# Side-chain recognition between a minibinder and a Clostridioides difficile protein

The target is an HTH araC/xylS-type domain-containing protein from Clostridioides difficile.

Target sequence: MIFLEEWGDAMNIINKIFWQEDRIGMITNNLEADTHSHCMLQMFLGIEENIEIIVNEKLVKCNCIVVDKNISHSFSARKKVYYSAIIEPTSIYAEQLTSKMSDFGYWICDNDGLEKLRQQGTFLIYNSSKEQYLRFMEMLNNYLNIPITLKNYDDRITELLNLLRTCNCDNHTISSFADKVSLSASRLSHLFK

Starting minibinder: MTADLEPGQEVEINLPASPDASEDFSFDFKDLDGNTLTIEGSHVRLSDDPDGPRLRRVRITRR

Backbone model:
Amino acid sequence: MIFLEEWGDAMNIINKIFWQEDRIGMITNNLEADTHSHCMLQMFLGIEENIEIIVNEKLVKCNCIVVDKNISHSFSARKKVYYSAIIEPTSIYAEQLTSKMSDFGYWICDNDGLEKLRQQGTFLIYNSSKEQYLRFMEMLNNYLNIPITLKNYDDRITELLNLLRTCNCDNHTISSFADKVSLSASRLSHLFK
Amino acid sequence: MTADLEPGQEVEINLPASPDASEDFSFDFKDLDGNTLTIEGSHVRLSDDPDGPRLRRVRITRR
């Protein structure tokens, strides 16, 4: 591939990955997926323009779609920026999204606030700090008309997760980190509910 | 948390897992140059008890 533009120009290829407890999100113009299905919910939101996606062999054109687990789909960015997330199906967030779905196993969302949401999504390309990501999530939840769910972990869980961030760890090493934050297995289980 | 992954890089994320967190998963995405981005999820036990608390470990690899 040959590009003639300067290195200081705007990015032509965008792949930004974000994660949180119940989902992994991407802002990208460069990824595609052949027809597949999987155990996670998947969301697609057009940032630069509306999206086209094939769901159960049907072409869908929309602003935003959420596809249920195990529903076949394929997607191509075609160099237009979109947001996608894979979402833990057992999460409260997934429960809310599933409640909006049709009998066909997807939900096409067309609510107010799309323009501002797209502007914040574009801004994340240039400033992908935690603060800006959380702002995008808040605007996304408002666009989806989904109650904001905030999960505050106990300080000891936060410390454990911080220790694990720098570790390519086996299970034994992770157990020793739990001991370092003075947590029993029973207490960890309770704090993770 | 955010990451920009270049080809050949990976990131590993450990998240709290609810007691009913879903099974292991793996997906691939292709970029327009044919390189692969793989996202895999598994569980990591925090004790020797097979029914004890777990983390959701997510590994994201760009090839």

None of these binders has been made or assayed; their structures and binding effects are all predictions.

## The strands and their flanking loops

The first mutant carries Glu12Arg, on the binder's second strand, where glutamate only grazes target Cys167 and Asn168. Predicted binding is essentially unchanged, and the starting design remains the running best. The arginine is just as peripheral, brushing target Arg165 and Asn168, which probably explains why reversing the charge matters so little.

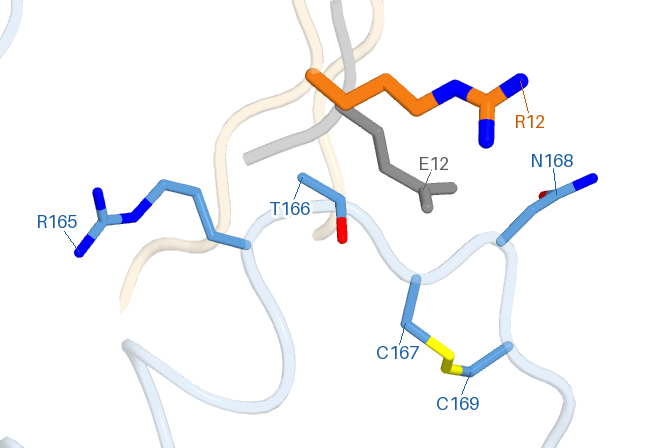
Glu12Arg, with the old side chain in gray, the new one in orange and target residues Arg165 to Cys169 in blue. Throughout, dashed lines are the polar contacts of just the one model drawn; the text follows the consensus of the predictions, so the two can differ.

Thr2Met, Pro19Ile, Asp33Glu and Ile39Ser come together. Binder Thr2 lies against target Phe18 and Ser128, hydrogen-bonding to the latter's backbone, and Ile39 touches target Ile86; the other two have no lasting partner. The mutant comes out far behind in the prediction and is dropped. It cannot be placed reliably on the target, so the contacts offer no explanation.

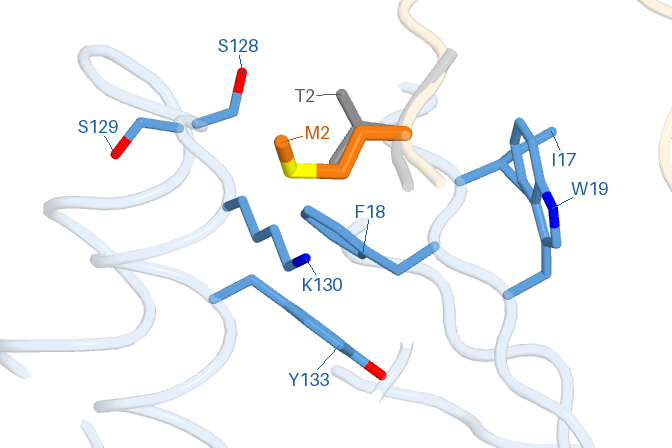
Thr2Met near target Ile17, Phe18, Trp19 and Ser128.

Another mutant combines Ala17Lys, Phe27Tyr, Phe29Leu and Arg57Asp. Binder Phe27 rests on target His38 and Ile86, and Phe29 on target Met26, Leu31 and Ala33. Binder Arg57 bonds to the backbone of target Cys169, while Ala17 has no regular contact. The set is predicted to be severely damaging and is discarded. No dependable bound structure emerges. A partly buried hydroxyl or a carboxylate facing backbone carbonyls could be costly, but neither is isolated here.

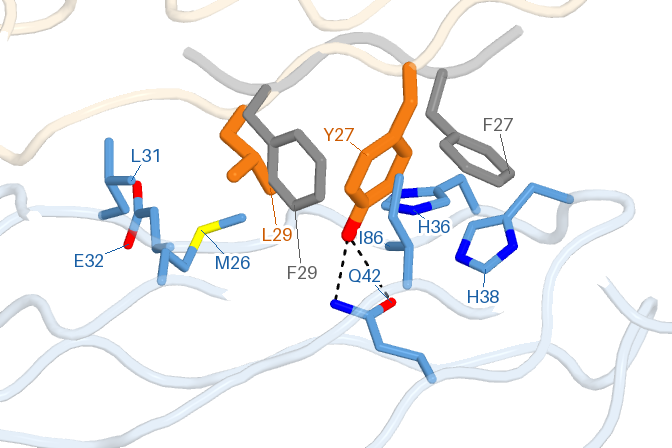
Phe27Tyr and Phe29Leu among target Met26, Leu31, His36, His38 and Ile86.

Leu37Ile and Val44Ile alter the binder's fourth strand, where Leu37 skims target Ile17, Met26 and Leu31, and Val44 skims target Asn171 and Ile174. The pair is predicted to be tolerated, without displacing the running best. The isoleucines settle against target Leu31 and Ile174 respectively, but other contacts lapse, including the salt bridge from binder Lys30 to target Asp34. Gains and losses may simply cancel.

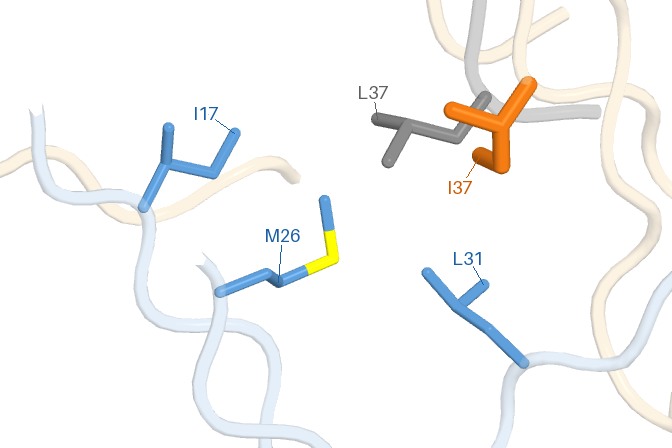
Leu37Ile beside target Ile17, Met26 and Leu31.

## The surfaces around target Leu31, Ile174 and Phe192

Phe29Met replaces only the binder ring that spans target Met26, Leu31 and Ala33. Predicted binding is stronger, and this mutant becomes the running best. Of those partners, methionine keeps just Leu31, yet binder Leu15, Glu23 and Phe27 gain contacts with target Ile24, Cys39 and His36 respectively. A flexible hydrophobic side chain may let the neighboring surface seat better than a rigid ring does.

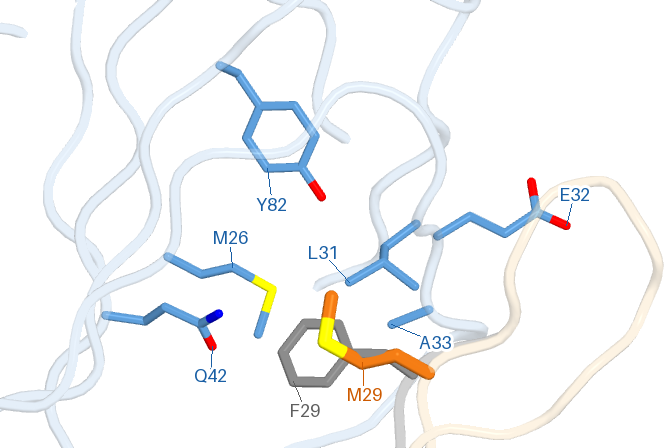
Phe29Met with target Met26, Leu31, Glu32 and Ala33.

Val44Ile now appears alone, in a background where the valine touches target Asn171 and Ile174. The prediction hardly moves, so valine stays. Isoleucine contacts only Ile174, and its extra carbon apparently finds nothing more to bury.

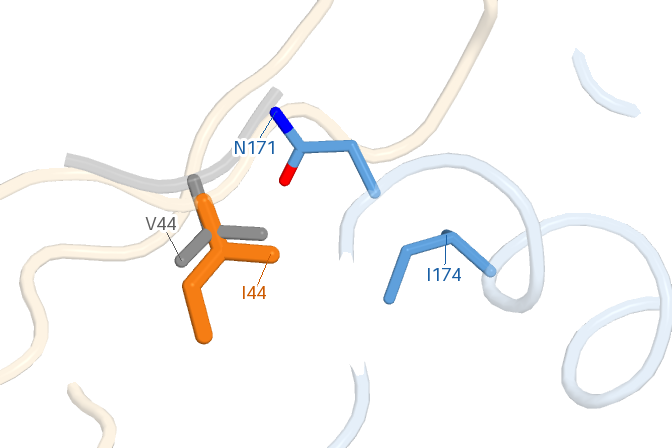
Val44Ile next to target Asn171 and Ile174.

Ala21Tyr, Phe27His, Pro53Tyr and Arg57Tyr form the next mutant. Binder Ala21 lies loosely by target Glu88 and Thr90, Phe27 meets target His36 and His38, Pro53 meets target Leu188, Ser189 and Phe192, and Arg57 bonds to target Cys169. The combination is predicted to weaken binding and is not kept. Although Tyr53 gains a backbone hydrogen bond with target Phe192, His27 loses target His38, and binder Pro16, Leu46 and Leu55 each lose a hydrophobic partner. Poorer nonpolar packing plausibly outweighs the gains.

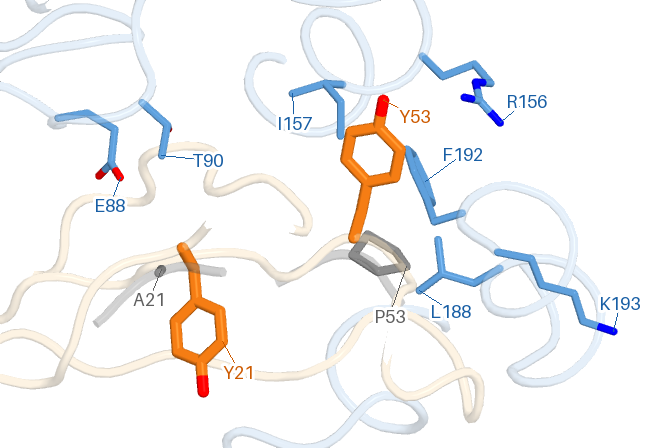
Pro53Tyr and Ala21Tyr with target Glu88, Thr90, Ile157 and Phe192.

Ser18Leu, Leu55Ile, Arg57Leu and Arg62Gln follow. Binder Ser18 touches target Thr90, and Leu55 sits among target Leu161, Leu164 and Phe192; Arg57 has its bond to target Cys169, and Arg62 just reaches target Asn15. The mutant comes out level in the prediction and is set aside. The binder shifts, with Leu18 meeting target Glu88 and Ser91, Ile55 retaining only Leu164, and Leu57 disengaged. New hydrogen bonds to target Asn15 and Thr90 may compensate, so arginine at binder position 57 seems dispensable in this setting.

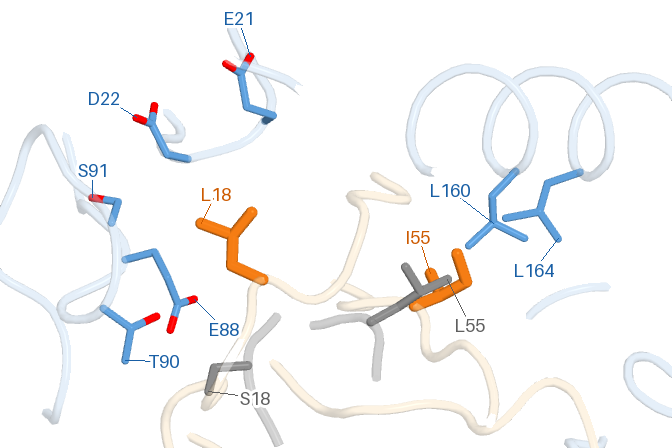
Ser18Leu and Leu55Ile with target Glu88, Thr90, Ser91 and Leu164.

## Target Asn30 and the strand from Asn15 to Trp19

Leu32Glu is paired with Arg62Tyr. Binder Leu32, in a loop, leans on target Asn30 and Lys79 and shares a backbone hydrogen bond with Asn30; Arg62 makes glancing contact with target Asn15. Predicted binding is much stronger, and both replacements enter the running best.

Tyr62 hydrogen-bonds to target Asn30, while the new glutamate only brushes Asn30 and Lys79. The binder's first strand also engages more fully, Thr2 and Ala3 with target Ile17 and Leu5 with the backbone of target Asn15. This closer pairing may underlie the gain, which cannot be assigned to either replacement alone.

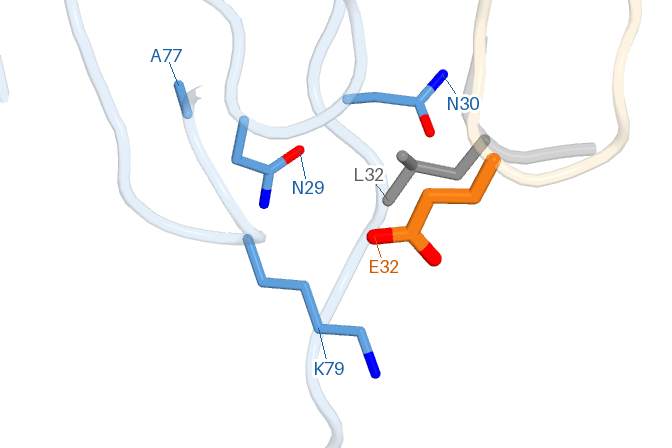
Leu32Glu near target Asn29, Asn30, Ala77 and Lys79.

Thr2Asp and Ser22Gln each replace a hydroxyl-bearing residue. Binder Thr2 bonds to the backbone of target Ile17 and touches Phe18 and Ser128; binder Ser22 bonds to target Glu88 and touches Pro89. The pair is predicted to be tolerated but is not adopted. Asp2 keeps Phe18 and hydrogen-bonds to Ser128, whereas Gln22 loses contact, suggesting that the binder's serine contributes little.

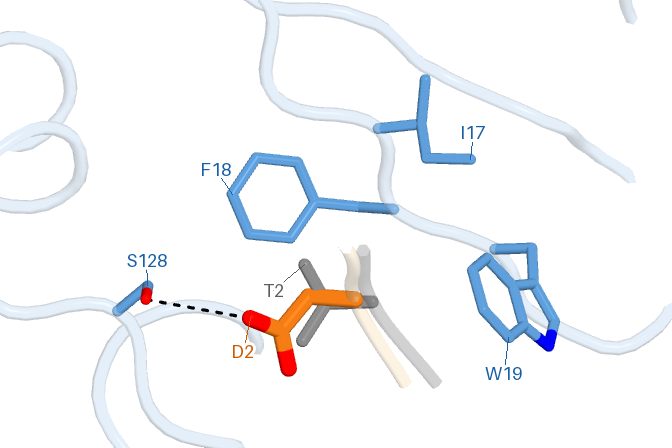
Thr2Asp beside target Ile17, Phe18, Trp19 and Ser128.

Ile13Val and Asp20Ala accompany Leu37Ile and Val44Ile. Binder Ile13 nestles against target Trp19 and Ile24, Asp20 grazes target Thr90, Leu37 touches target Leu31, and Val44 now lacks a regular partner. The mutant comes out behind in the prediction and is rejected. All four positions keep their contact patterns, leaving the result largely unexplained, although binder Tyr62 loses its bond to target Asn30 and the smaller Val13 may fill its site less well.

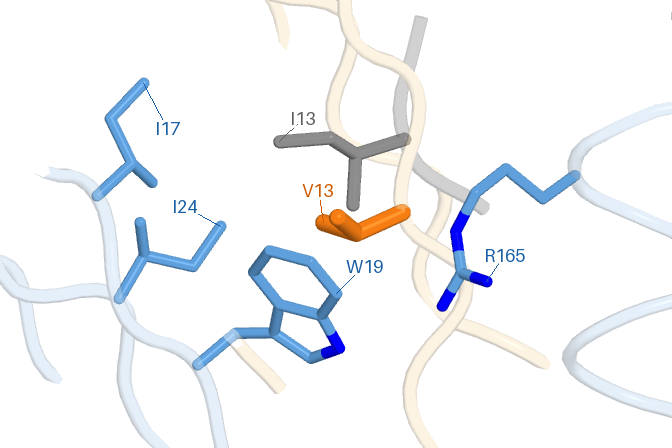
Ile13Val among target Ile17, Trp19, Ile24 and Arg165.

Leu5Trp and Ala17Leu enlarge two side chains. Binder Leu5 pairs through its backbone with target Asn15 and covers target Ile17, while Ala17 lies at the fringe of target Phe192. Predicted binding is weaker, and the running best stands. Trp5 preserves the pairing and Leu17 reaches target Glu88, but binder Ala3, Pro16 and Tyr62 lose contacts with target Ile17, Phe192 and Asn30 respectively. The added bulk may unsettle the surrounding fit.

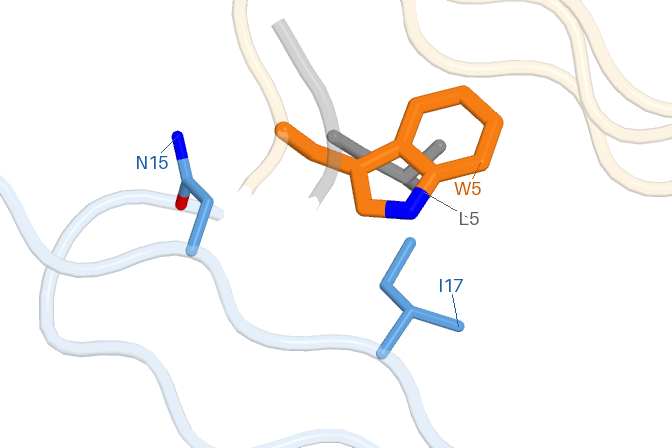
Leu5Trp against target Asn15 and Ile17.

## Target Glu21, the Leu161 helix and the adjoining strand

Thr2Ser, Gln9Asp, Glu12Ile and Pro16Leu arrive together. Binder Thr2 contacts target Ile17, Phe18 and Ser128, Gln9 has no consistent partner, Glu12 skims target Asn168, and Pro16 rests on target Glu21, Leu161 and Phe192. The set is predicted to be advantageous, and all four join the running best.

Leu16 forms a backbone hydrogen bond with target Glu21 and lies against target Tyr153 and Phe192. Unlike proline, leucine has an amide hydrogen to donate, which may help the strand pair. Ile12 also engages target Arg165, binder Asn14 bonds to the backbone of target Leu161, and Ser2 to that of target Ser128, so the benefit may be shared.

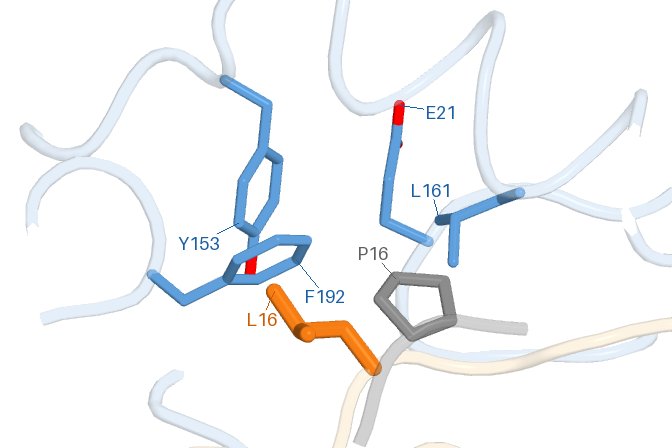
Pro16Leu with target Glu21, Tyr153, Leu161 and Phe192.

Asp4Asn and Glu23Tyr remove two negative charges. Binder Asp4 forms a salt bridge with target Lys16, and Glu23 touches target Cys39. Predicted binding stays about the same, and neither is retained. Asn4 hydrogen-bonds to the lysine and Tyr23 still meets the cysteine, so neither contact appears to require a charge.

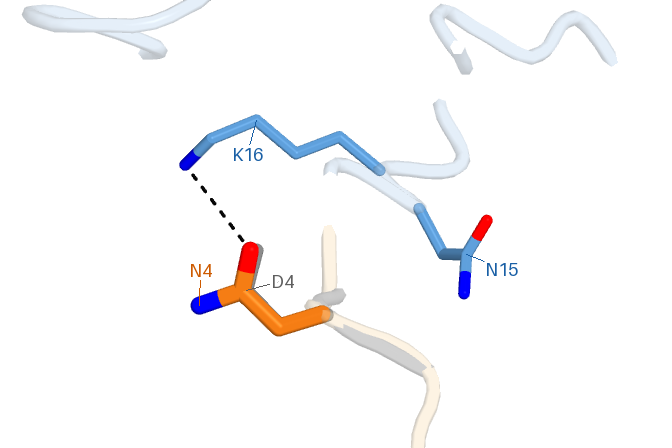
Asp4Asn beside target Asn15 and Lys16.

The next mutant carries Met1Gln, Asn14Phe, Glu32Leu and Thr61Arg. Binder Met1 pairs with the backbone of target Trp19, Asn14 bonds to target Leu161, Glu32 touches target Lys79, and Thr61 is unengaged. The prediction is a draw, leaving the running best in place. Gln1 adds a hydrogen bond to Trp19, Phe14 lies on target Leu164 and Arg165, and Leu32 recovers its pairing with target Asn30, while binder Ile12 loses Arg165. That leucine can return hints that Tyr62 matters more than Glu32 in their joint gain, though the accompanying replacements could mask a cost.

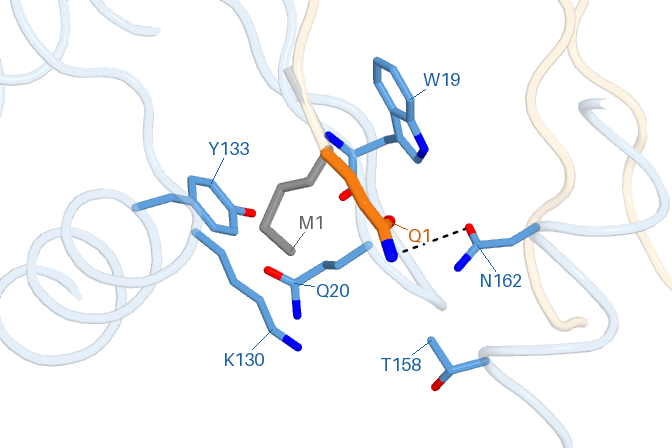
Met1Gln near target Trp19, Gln20, Lys130 and Tyr133.

Leu5Ala, Leu15Arg, Ser18Asp and Met29Phe span several parts of the interface. Binder Leu5 covers target Ile17, Leu15 runs along target Glu21 to Ile24, Ser18 bonds through its backbone to target Thr90, and Met29 touches target Leu31 and Glu32. The combination is predicted to weaken binding greatly and is abandoned. The binder shifts, Ala5 no longer reaches Ile17, and Arg15 gives up Ile24 while bonding to the backbone of target Gln20 and Glu21. Lost hydrophobic burial is a likely cause, despite the broader contacts of Phe29.

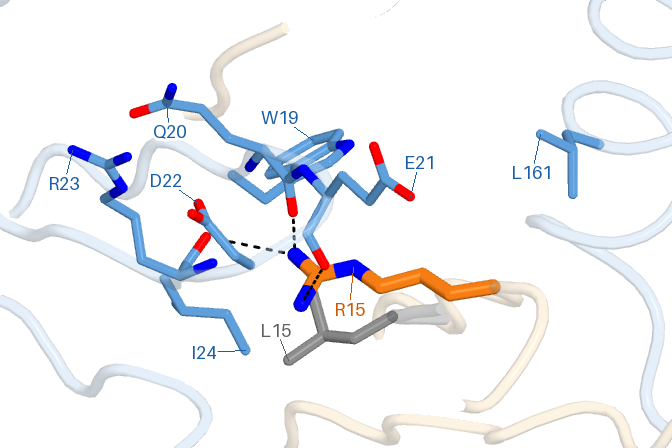
Leu15Arg alongside target residues Trp19 to Ile24 and Leu161.

Leu5Gln is coupled with Arg57Asp. Binder Leu5 contacts target Asn15 and Ile17, while Arg57 now bonds to the backbone of target Leu164, Arg165 and Cys167 and touches Cys169. Predicted binding is far weaker, and the pair is discarded. Gln5 keeps the leucine's partners, but Asp57 disengages. Aspartate cannot donate hydrogen bonds to carbonyls and may repel them, which would distinguish it from the leucine tolerated there earlier. A polar glutamine over target Ile17 may also contribute.

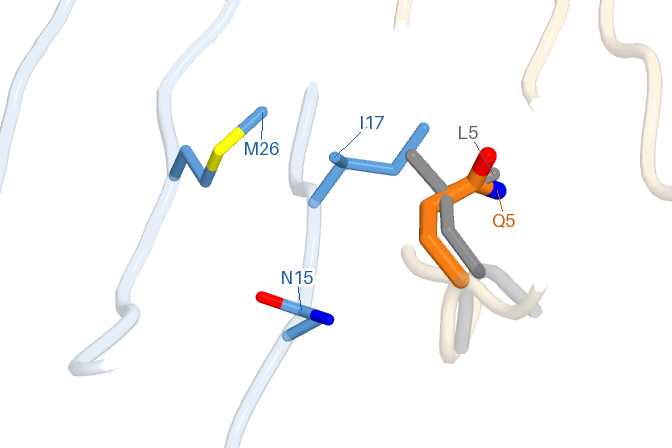
Leu5Gln with target Asn15, Ile17 and Met26.

Leu5Thr comes with Ile13Tyr, Glu23Trp and Leu37Phe. Binder Leu5 meets target Asn15 and Ile17, Ile13 meets target Trp19 and Ile24, Glu23 meets target Cys39, and Leu37 meets target Leu31. The mutant falls far behind in the prediction and is not carried forward. Tyr13 and Trp23 spread over more of the target, but Thr5 and Phe37 lose contact, and binder Met1 and Ser2 lose their hydrogen bonds. The first strand seems to peel away, perhaps through crowding by the tyrosine, loss of Leu5, or both.

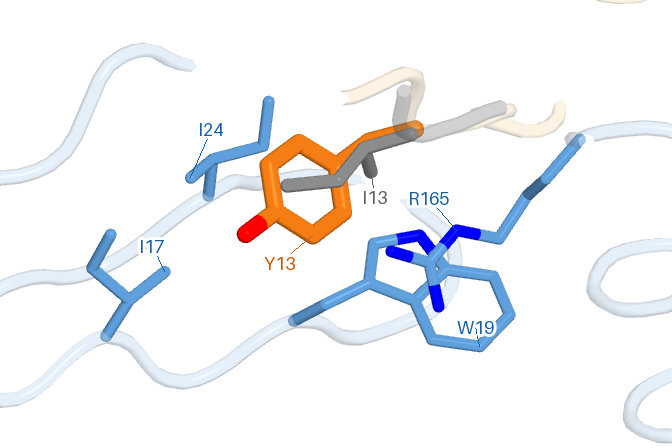
Ile13Tyr among target Ile17, Trp19, Ile24 and Arg165.

## The interface as a whole

The overall best design carries Thr2Ser, Gln9Asp, Glu12Ile, Pro16Leu, Phe29Met, Leu32Glu and Arg62Tyr. It comes out far ahead of the starting design in the prediction, with a confidently modelled interface.

Final sequence: MSADLEPGDEVIINLLASPDASEDFSFDMKDEDGNTLTIEGSHVRLSDDPDGPRLRRVRITYR

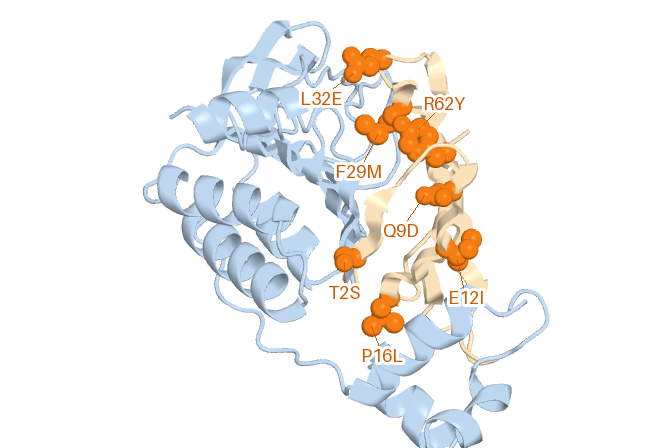
The final complex, with the target in pale blue, the binder in pale orange and side chains that differ from the start as orange spheres.

The predictions favor a binder that pairs backbone to backbone with this target: binder positions 1, 3 and 5 with target Trp19, Ile17 and Asn15, position 16 with target Glu21, and position 30 with target Glu32. Medium-sized aliphatic side chains accompany that pairing, with binder Leu5 over target Ile17, Ile13 and Leu15 around target Ile24, and Leu16 against target Tyr153 and Phe192.

On the third strand, flexible methionine is preferred to phenylalanine at position 29, the only predicted gain traced to a single replacement. Binder Phe25 and Phe27 supply aromatic cover for target His38 and Ile86, and Arg57 offers hydrogen-bond donors to the backbone around target Arg165. Binder Glu32 and Tyr62 are favored as a pair, although the tyrosine's bond to target Asn30 does not persist in the final model. Positions 2, 4 and 44 accept similarly sized alternatives.

The predictions disfavor every mutant that replaces binder Leu5 or Ile13, makes Phe27 more polar, or puts aspartate at position 57. Each of these warnings comes from combined replacements, but together they suggest preserving the strand pairing and its snug hydrophobic cover before seeking extra contacts with larger side chains.